Interviewer: What surface of the target does this antibody Fv cover?

Designer: A patch of strands and loops on a DUF6504 domain-containing protein from Bacillota, mixing nonpolar side chains with exposed backbone. Every structure and outcome here is a computational prediction, not a measurement.

Interviewer: The target sequence is: MRLVDRPISVAAPGGRPAAFTWRGRTLTVGAVLEVWADTGEWWRGEPEKIFYRLTAAGGLYELYFEPSSAGWHLYKVYD

The starting Fv, numbered sequentially along each chain, is: VH: EVQLVESGGGLVQPGGSLRLSCAASGFTISDYLMHWVRQAPGKGLEWVASIYAPASVTYYADSVKGRFTISADTSKNTAYLQMNSLRAEDTAVYYCAREKVGSPSGTGMDYWGQGTLVTVSS VL: DIQMTQSPSSLSASVGDRVTITCRASQSIFIVVAWYQQKPGKAPKLLIYSNSNLQSGVPSRFSGSRSGTDFTLTISSLQPEDFATYYCQQTFHALSGVYTFGQGTKVEIK

Predicted complex (target, then binder):
Amino acid sequence: MRLVDRPISVAAPGGRPAAFTWRGRTLTVGAVLEVWADTGEWWRGEPEKIFYRLTAAGGLYELYFEPSSAGWHLYKVYD
Amino acid sequence: EVQLVESGGGLVQPGGSLRLSCAASGFTISDYLMHWVRQAPGKGLEWVASIYAPASVTYYADSVKGRFTISADTSKNTAYLQMNSLRAEDTAVYYCAREKVGSPSGTGMDYWGQGTLVTVSS
Amino acid sequence: DIQMTQSPSSLSASVGDRVTITCRASQSIFIVVAWYQQKPGKAPKLLIYSNSNLQSGVPSRFSGSRSGTDFTLTISSLQPEDFATYYCQQTFHALSGVYTFGQGTKVEIK
């Protein structure tokens, strides 16, 4: 598992990640395995980050979305 | 200047087919999610379909699954909606719209065309 | 699927009034909303994205906020050009992959 935490482009129709671009390649999402929010203030309002664990191109990845900026990051890559 | 121009609407009988086109200029459609959204006369907005061309990913509203097909021709910078087995409830103005994929992304539909009218009537 | 219930369906207000439009989501978790303005015979225009972010070129009298499952568009001081129909749209739900619009709110200026 490698911590990356870098901005990326994500195609996420309706918020569901369908594809993302990493190191010049567009990876199609196979399955979204888990979704969670940071434990901060999500029960009082908008969470700071919404995390996804998902498969793509035979690999396992974690992405997150920040509602405040409408930005996506690649968080972790699993070996 | 960003522009989206829809075409191909018209009058068609129930069970018929139409193909709508959305010609884009001022941006490259493969850099965006492309959408079709419709509005029946006097009614609200209804999302119909989306495509992300680089990954060949398509999504459809349940109301049109199996009848409509969204596609894109990136060499013509044009998205399409093939509508088959048309029903009276498909009567609407059909808008093409784009949505950012980069940073920021997932922002909703920031540019829309002016729409093309499809009337399904016997 | 997530349903977005908009209220009120219509309202009348005077220039200078503070106007509030609410969109309620049928579920509370992992929802992000955009707001659109549509004038008669025209395409919708994006006002607010990701709950509270003002789209470029949109006047600062427009703002968006969230409390639980309630999403709110506020016009702080209504102007004559703000006569329009307003739509909320669910643009983010982690599990669905679909988009849902509210049914619209027509704002009439007296």

Light Leu95, in CDR-L3, rests against target Val35. Is the effect of Leu95Ile on affinity positive, negative or null?

Designer: About null, by prediction, so the starting design remains our reference. Isoleucine leaves Val35 and only grazes target Arg16. New heavy-chain contacts with target Val10 and Thr28 may compensate.

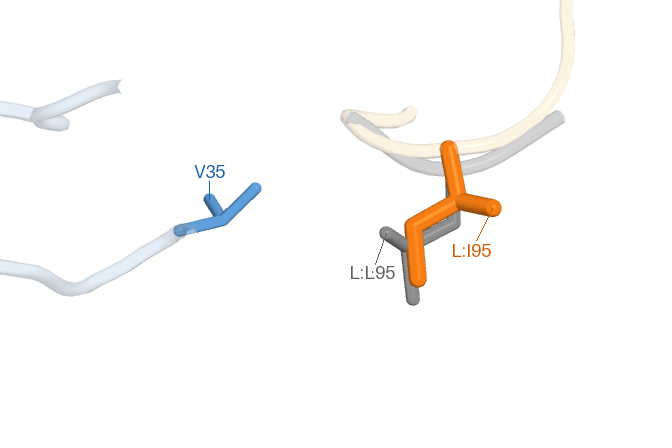
Light Leu95Ile beside target Val35, with the old side chain gray, the new one orange and the target blue. Dashes in these pictures mark polar contacts in a single prediction; some don't hold up in repeat predictions, and the text doesn't count them.

Interviewer: Heavy Ala55 brushes target Ala19 and Thr28, heavy Gly102 target Ser9, and light Asn51 target Glu46. Does heavy Ala55Arg/Gly102Ser with light Asn51Thr improve, impair or maintain binding?

Designer: It likely impairs it badly, and no reliable bound arrangement emerges. Arginine may be too bulky there, but the substitutions can't be separated.

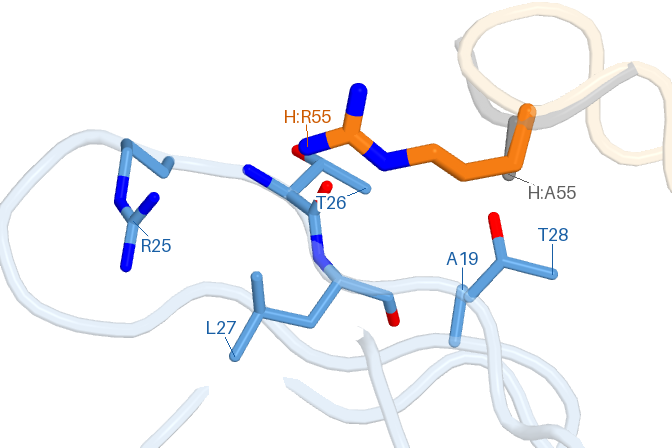
Heavy Ala55Arg laid onto the earlier pose, near target Ala19, Arg25 and Thr28.

Interviewer: Heavy Ser105, in CDR-H3, hydrogen-bonds to target Trp72 and pairs backbones with target Ala70. How does Ser105Val compare with the reference?

Designer: It probably underperforms. Its placement becomes uncertain, perhaps because branched, nonpolar valine fits poorly where the backbones meet.

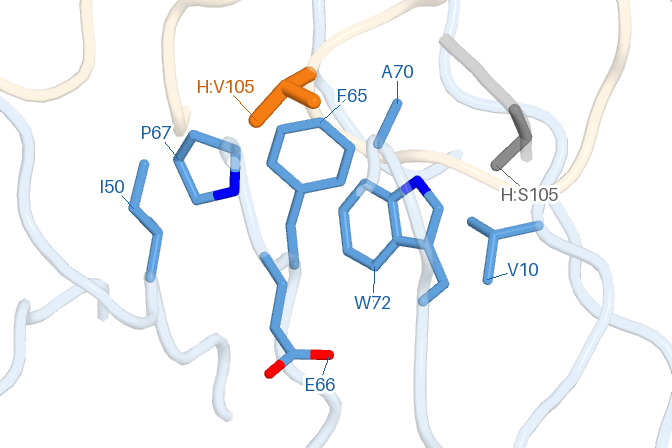
Heavy Ser105Val laid onto the earlier pose, near target Val10, Ala70 and Trp72.

Interviewer: Light Asn53, in CDR-L2, hydrogen-bonds to the backbone of target Ser68. Would Asn53Leu be a stronger or weaker candidate?

Designer: Stronger, the prediction suggests, and it becomes the reference. Leucine lies against target Ser68 and Ser69. Covering that loop is apparently worth more than a hydrogen bond that water could also supply.

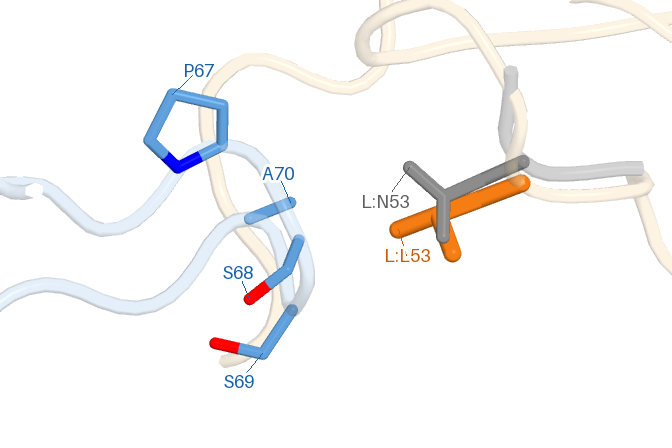
Light Asn53Leu beside the target stretch from Pro67 to Ala70.

Interviewer: Alongside that leucine, light framework Tyr49 meets target Ala70, while light Phe92 sits against target Gly15, Ile50, Tyr52, Phe65 and Trp72. Does light Tyr49Ile/Leu53Glu/Phe92Ser retain, exceed or fall short of the reference's binding?

Designer: It is predicted to fall far short, with no dependable placement. Removing aromatic rings and adding a charge plausibly strips away nonpolar packing, though no single substitution can be blamed.

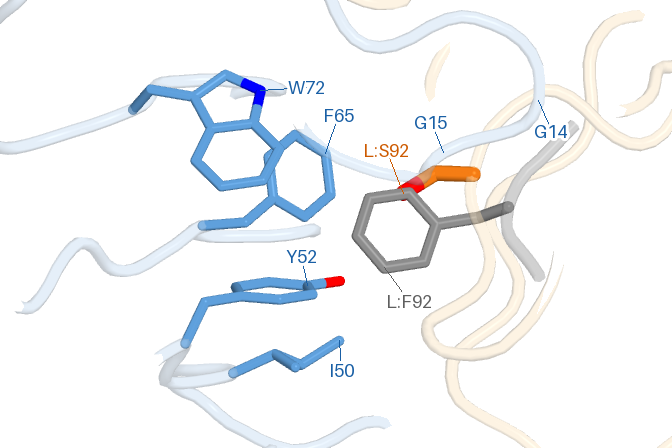
Light Phe92Ser among target Gly15, Ile50, Tyr52, Phe65 and Trp72.

Interviewer: Heavy Ser56, in CDR-H2, has no lasting target contact. Which way does Ser56Gly move binding?

Designer: No real change is predicted, and the reference stays. Glycine makes no steady contact either, so the side chain seems dispensable.

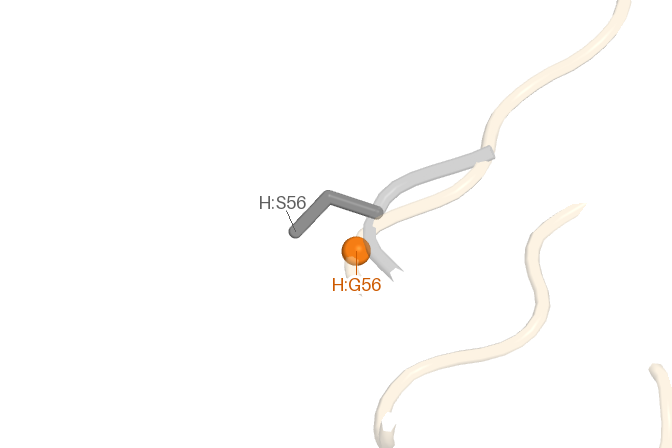
Heavy Ser56Gly, with no target residue close enough to draw.

Interviewer: Light Phe30, in CDR-L1, lies across target Val35, Trp36, Ala37 and Ile50. Is the effect of Phe30Asp positive, negative or null?

Designer: Negative, as modelled. Of those partners, aspartate keeps only Ile50, and it sits near target Glu48. Lost hydrophobic coverage and repulsion between like charges probably both contribute.

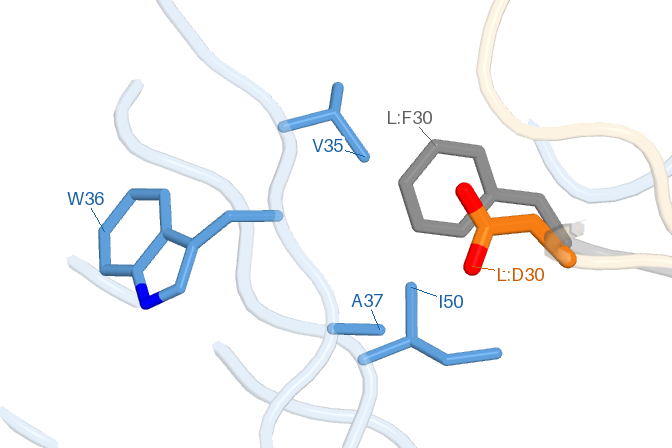
Light Phe30Asp with target Val35, Trp36, Ala37 and Ile50.

Interviewer: Heavy Tyr32 in CDR-H1 and light Ile29 in CDR-L1 lack steady contacts, and light Ser96 skims target Arg16. What is your estimate for heavy Tyr32Asp with light Ile29Phe/Ser96Asn?

Designer: Binding is expected to improve, and this mutant becomes the reference. The contacts don't explain why: Asp32 and Phe29 have no steady partner, Asn96 still skims Arg16, and heavy Ser105 loses its bond to target Trp72.

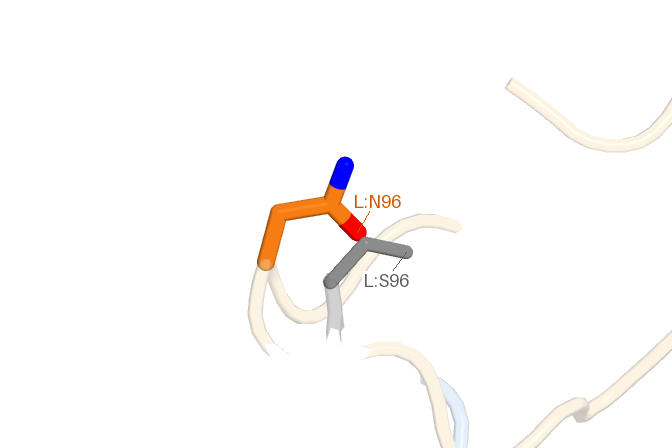
Light Ser96Asn, with no target residue within drawing range.

Interviewer: Heavy Leu33, in CDR-H1, leans on target Pro13, and heavy Ser105 still pairs with target Ala70. How does heavy Leu33Glu/Ser105Val compare?

Designer: It probably underperforms the reference by a wide margin, with no settled pose. Valine is already unfavorable alone, and a charge against proline's nonpolar ring may add to the cost.

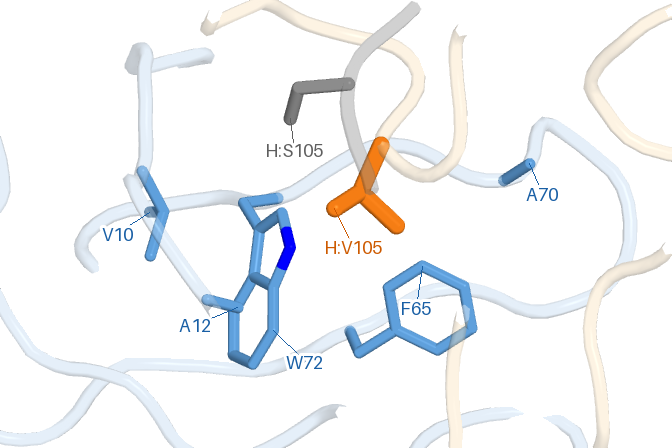
Heavy Ser105Val near target Val10, Phe65, Ala70 and Trp72.

Interviewer: Light Ser50 hydrogen-bonds to the backbone of target Pro67. Light Asn51 grazes target Glu46, and light Phe92 now only brushes target Gly14 and Gly15. Is light Ser50Met/Asn51Val/Phe92Tyr stronger or weaker?

Designer: Much weaker, by prediction. Met50 meets target Phe65 and Ala70, and Val51 has no steady partner. Tyr92 contacts target Gly15, Ile50 and Phe65 and hydrogen-bonds to target Tyr52. But the Pro67 bond goes, light Tyr49 leaves target Ala70, and light Phe30 leaves target Val35. The added bulk may shift the binder off its seat.

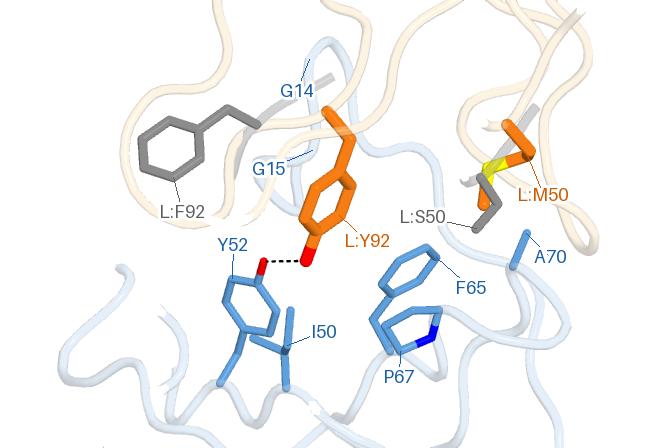
Light Ser50Met/Phe92Tyr with target Ile50, Tyr52, Phe65, Pro67 and Ala70.

Interviewer: Light Val32 just reaches target Phe65, and light Leu53 covers target Ser68, Ser69 and Ala70. Does light Val32Ala/Leu53Val match, exceed or fall short of the reference?

Designer: Its computed binding falls short. Neither smaller residue holds a contact. Despite gains elsewhere, light Tyr49 and Ser50 lose their hold on target Ala70 and Pro67, suggesting that this edge loosens.

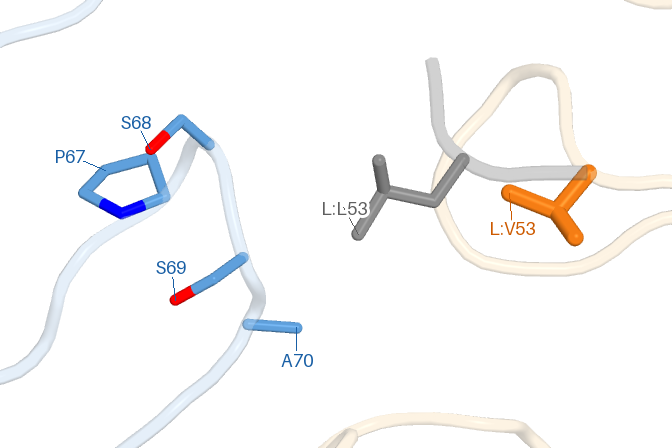
Light Leu53Val with target Pro67, Ser68, Ser69 and Ala70.

Interviewer: Light Tyr49 touches target Ala70. Light Tyr99, in CDR-L3, covers target Pro13 and Gly14 and hydrogen-bonds to the latter's backbone. Which direction does light Tyr49Thr/Tyr99Phe take binding?

Designer: Downward, in the model. Thr49 loses Ala70, while Phe99 keeps the packing but lacks the hydroxyl for the bond. Heavy Tyr59 also loses target Arg16. Any of these losses could matter.

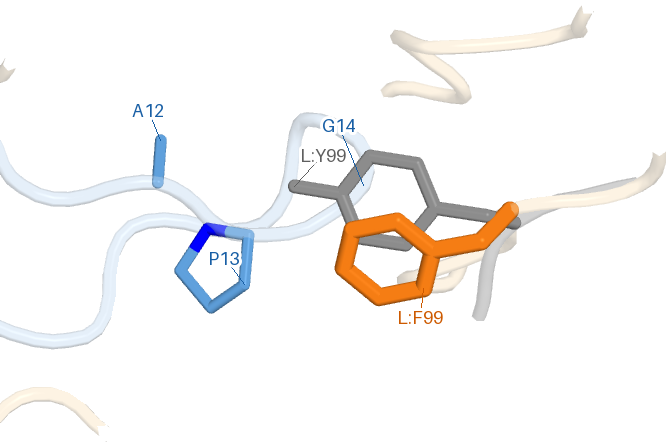
Light Tyr99Phe beside target Ala12, Pro13 and Gly14.

Interviewer: Heavy Leu33 rests on target Pro13, light Thr91 skims target Gly14 and Gly15, and light Ala94 grazes target Arg16. Is heavy Leu33Asp with light Thr91Gln/Ala94Phe positive, negative or null?

Designer: Strongly negative, as predicted, with no trustworthy pose. An acid again replaces the leucine facing Pro13, and the larger light-chain residues may crowd the same target loop. Their separate effects are unknown.

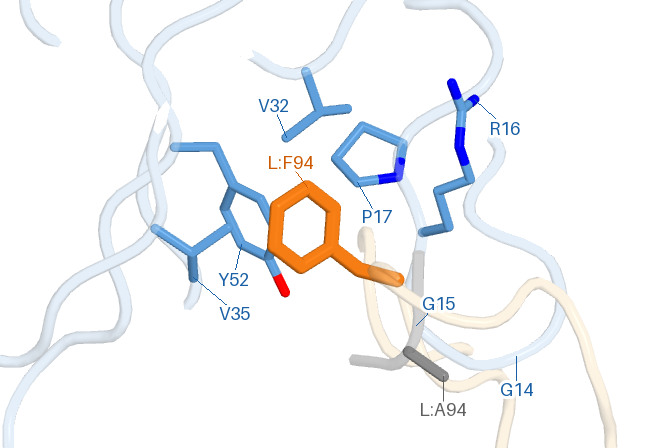
Light Ala94Phe laid onto the earlier pose, near target Arg16, Val35 and Tyr52.

Interviewer: Heavy Ser56 still has no steady partner. On the current reference, does Ser56Gly improve, impair or maintain binding?

Designer: It likely maintains it, and serine stays. Glycine again contributes no lasting contact.

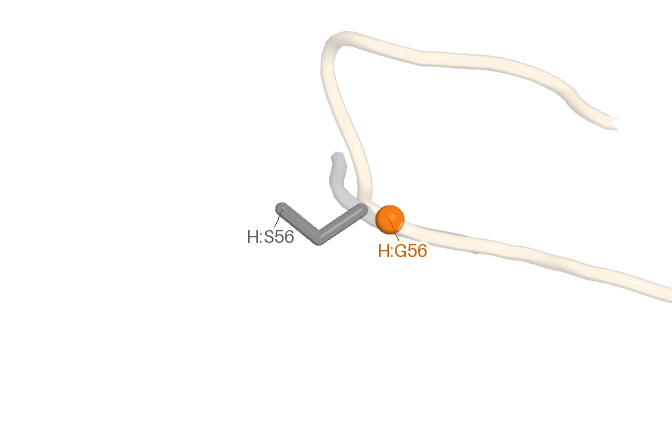
Heavy Ser56Gly, with no target residue near enough to show.

Interviewer: Light Leu53 spans target Ser68 to Ala70. How does Leu53Val alone compare?

Designer: It probably underperforms the reference severely. Valine loses that stretch, light Tyr49 loses target Ala70, and light Phe30 shifts from target Val35 to Pro47 and Pro67. Leucine and asparagine both extend further than valine, so reach seems important. The contacts don't clearly explain why the drop is milder alongside light Val32Ala.

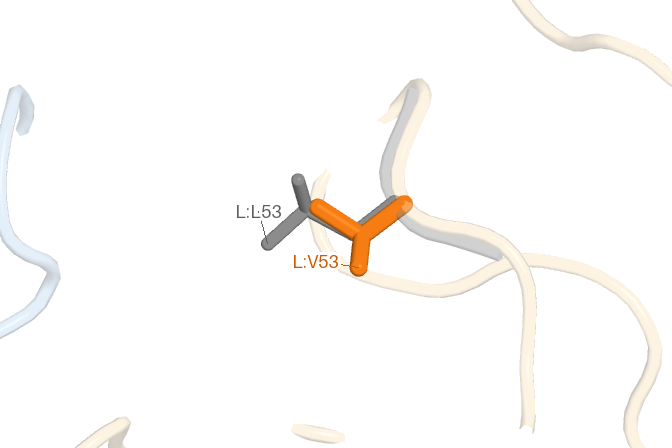
Light Leu53Val, with the old binder laid onto the new pose and no target residue close enough to draw.

Interviewer: Light Tyr49 sits on target Ala70, and light Leu95 now meets target Val32. Would light Tyr49Phe/Leu95Tyr be stronger or weaker?

Designer: Stronger, according to the prediction, and it becomes the reference. Phe49 keeps Ala70, so the ring seems sufficient. Tyr95 spreads over target Val32, Glu34 and Val35 and hydrogen-bonds to Val35's backbone. Light Phe92 and His93 gain bonds to the backbone of target Gly14 and Gly15. Tyrosine may help seat CDR-L3, though neither substitution is tested alone.

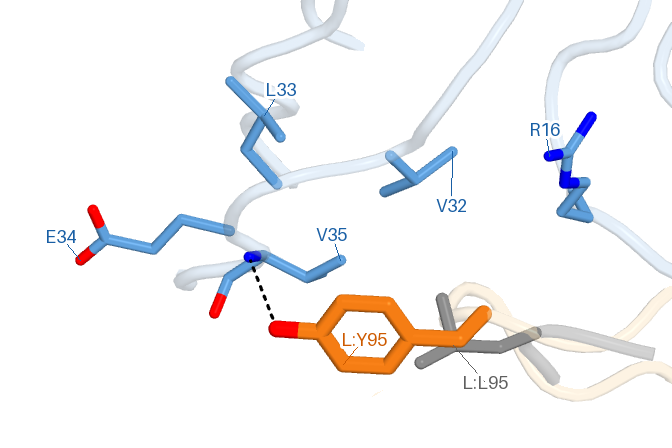
Light Leu95Tyr with target Arg16, Val32, Glu34 and Val35.

Interviewer: Which design is best overall?

Designer: That one, which is predicted to be far better than the start. It carries heavy Tyr32Asp and light Ile29Phe/Tyr49Phe/Asn53Leu/Leu95Tyr/Ser96Asn.

Its sequence is: VH: EVQLVESGGGLVQPGGSLRLSCAASGFTISDDLMHWVRQAPGKGLEWVASIYAPASVTYYADSVKGRFTISADTSKNTAYLQMNSLRAEDTAVYYCAREKVGSPSGTGMDYWGQGTLVTVSS VL: DIQMTQSPSSLSASVGDRVTITCRASQSFFIVVAWYQQKPGKAPKLLIFSNSLLQSGVPSRFSGSRSGTDFTLTISSLQPEDFATYYCQQTFHAYNGVYTFGQGTKVEIK

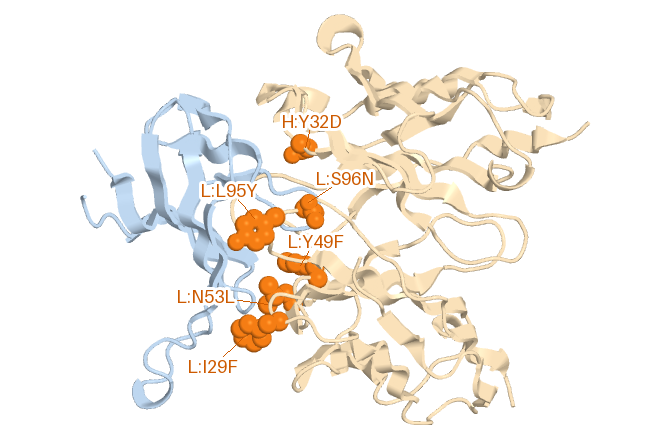
The final complex, with the target pale blue, the binder pale orange and side chains that differ from the start as orange spheres.

Interviewer: What does this target want from a binder?

Designer: The predictions favor nonpolar coverage combined with hydrogen bonds to its backbone. On the light chain, that means Leu53 over target Ser68 to Ala70 and Phe30 on the strand around target Trp36. Combined substitutions also point to a ring at light 49, small polar light Ser50, and tyrosines at light 95 and 99, which both pack and bond. On the heavy chain, they favor keeping Ser105 against target Ala70 and, less certainly, nonpolar Leu33 on target Pro13.

They disfavor valine at light 53 or heavy 105, aspartate at light 30, and probably acids at heavy 33. New contacts appear to be of little use when they come at the cost of the hold on target Pro67 to Ala70.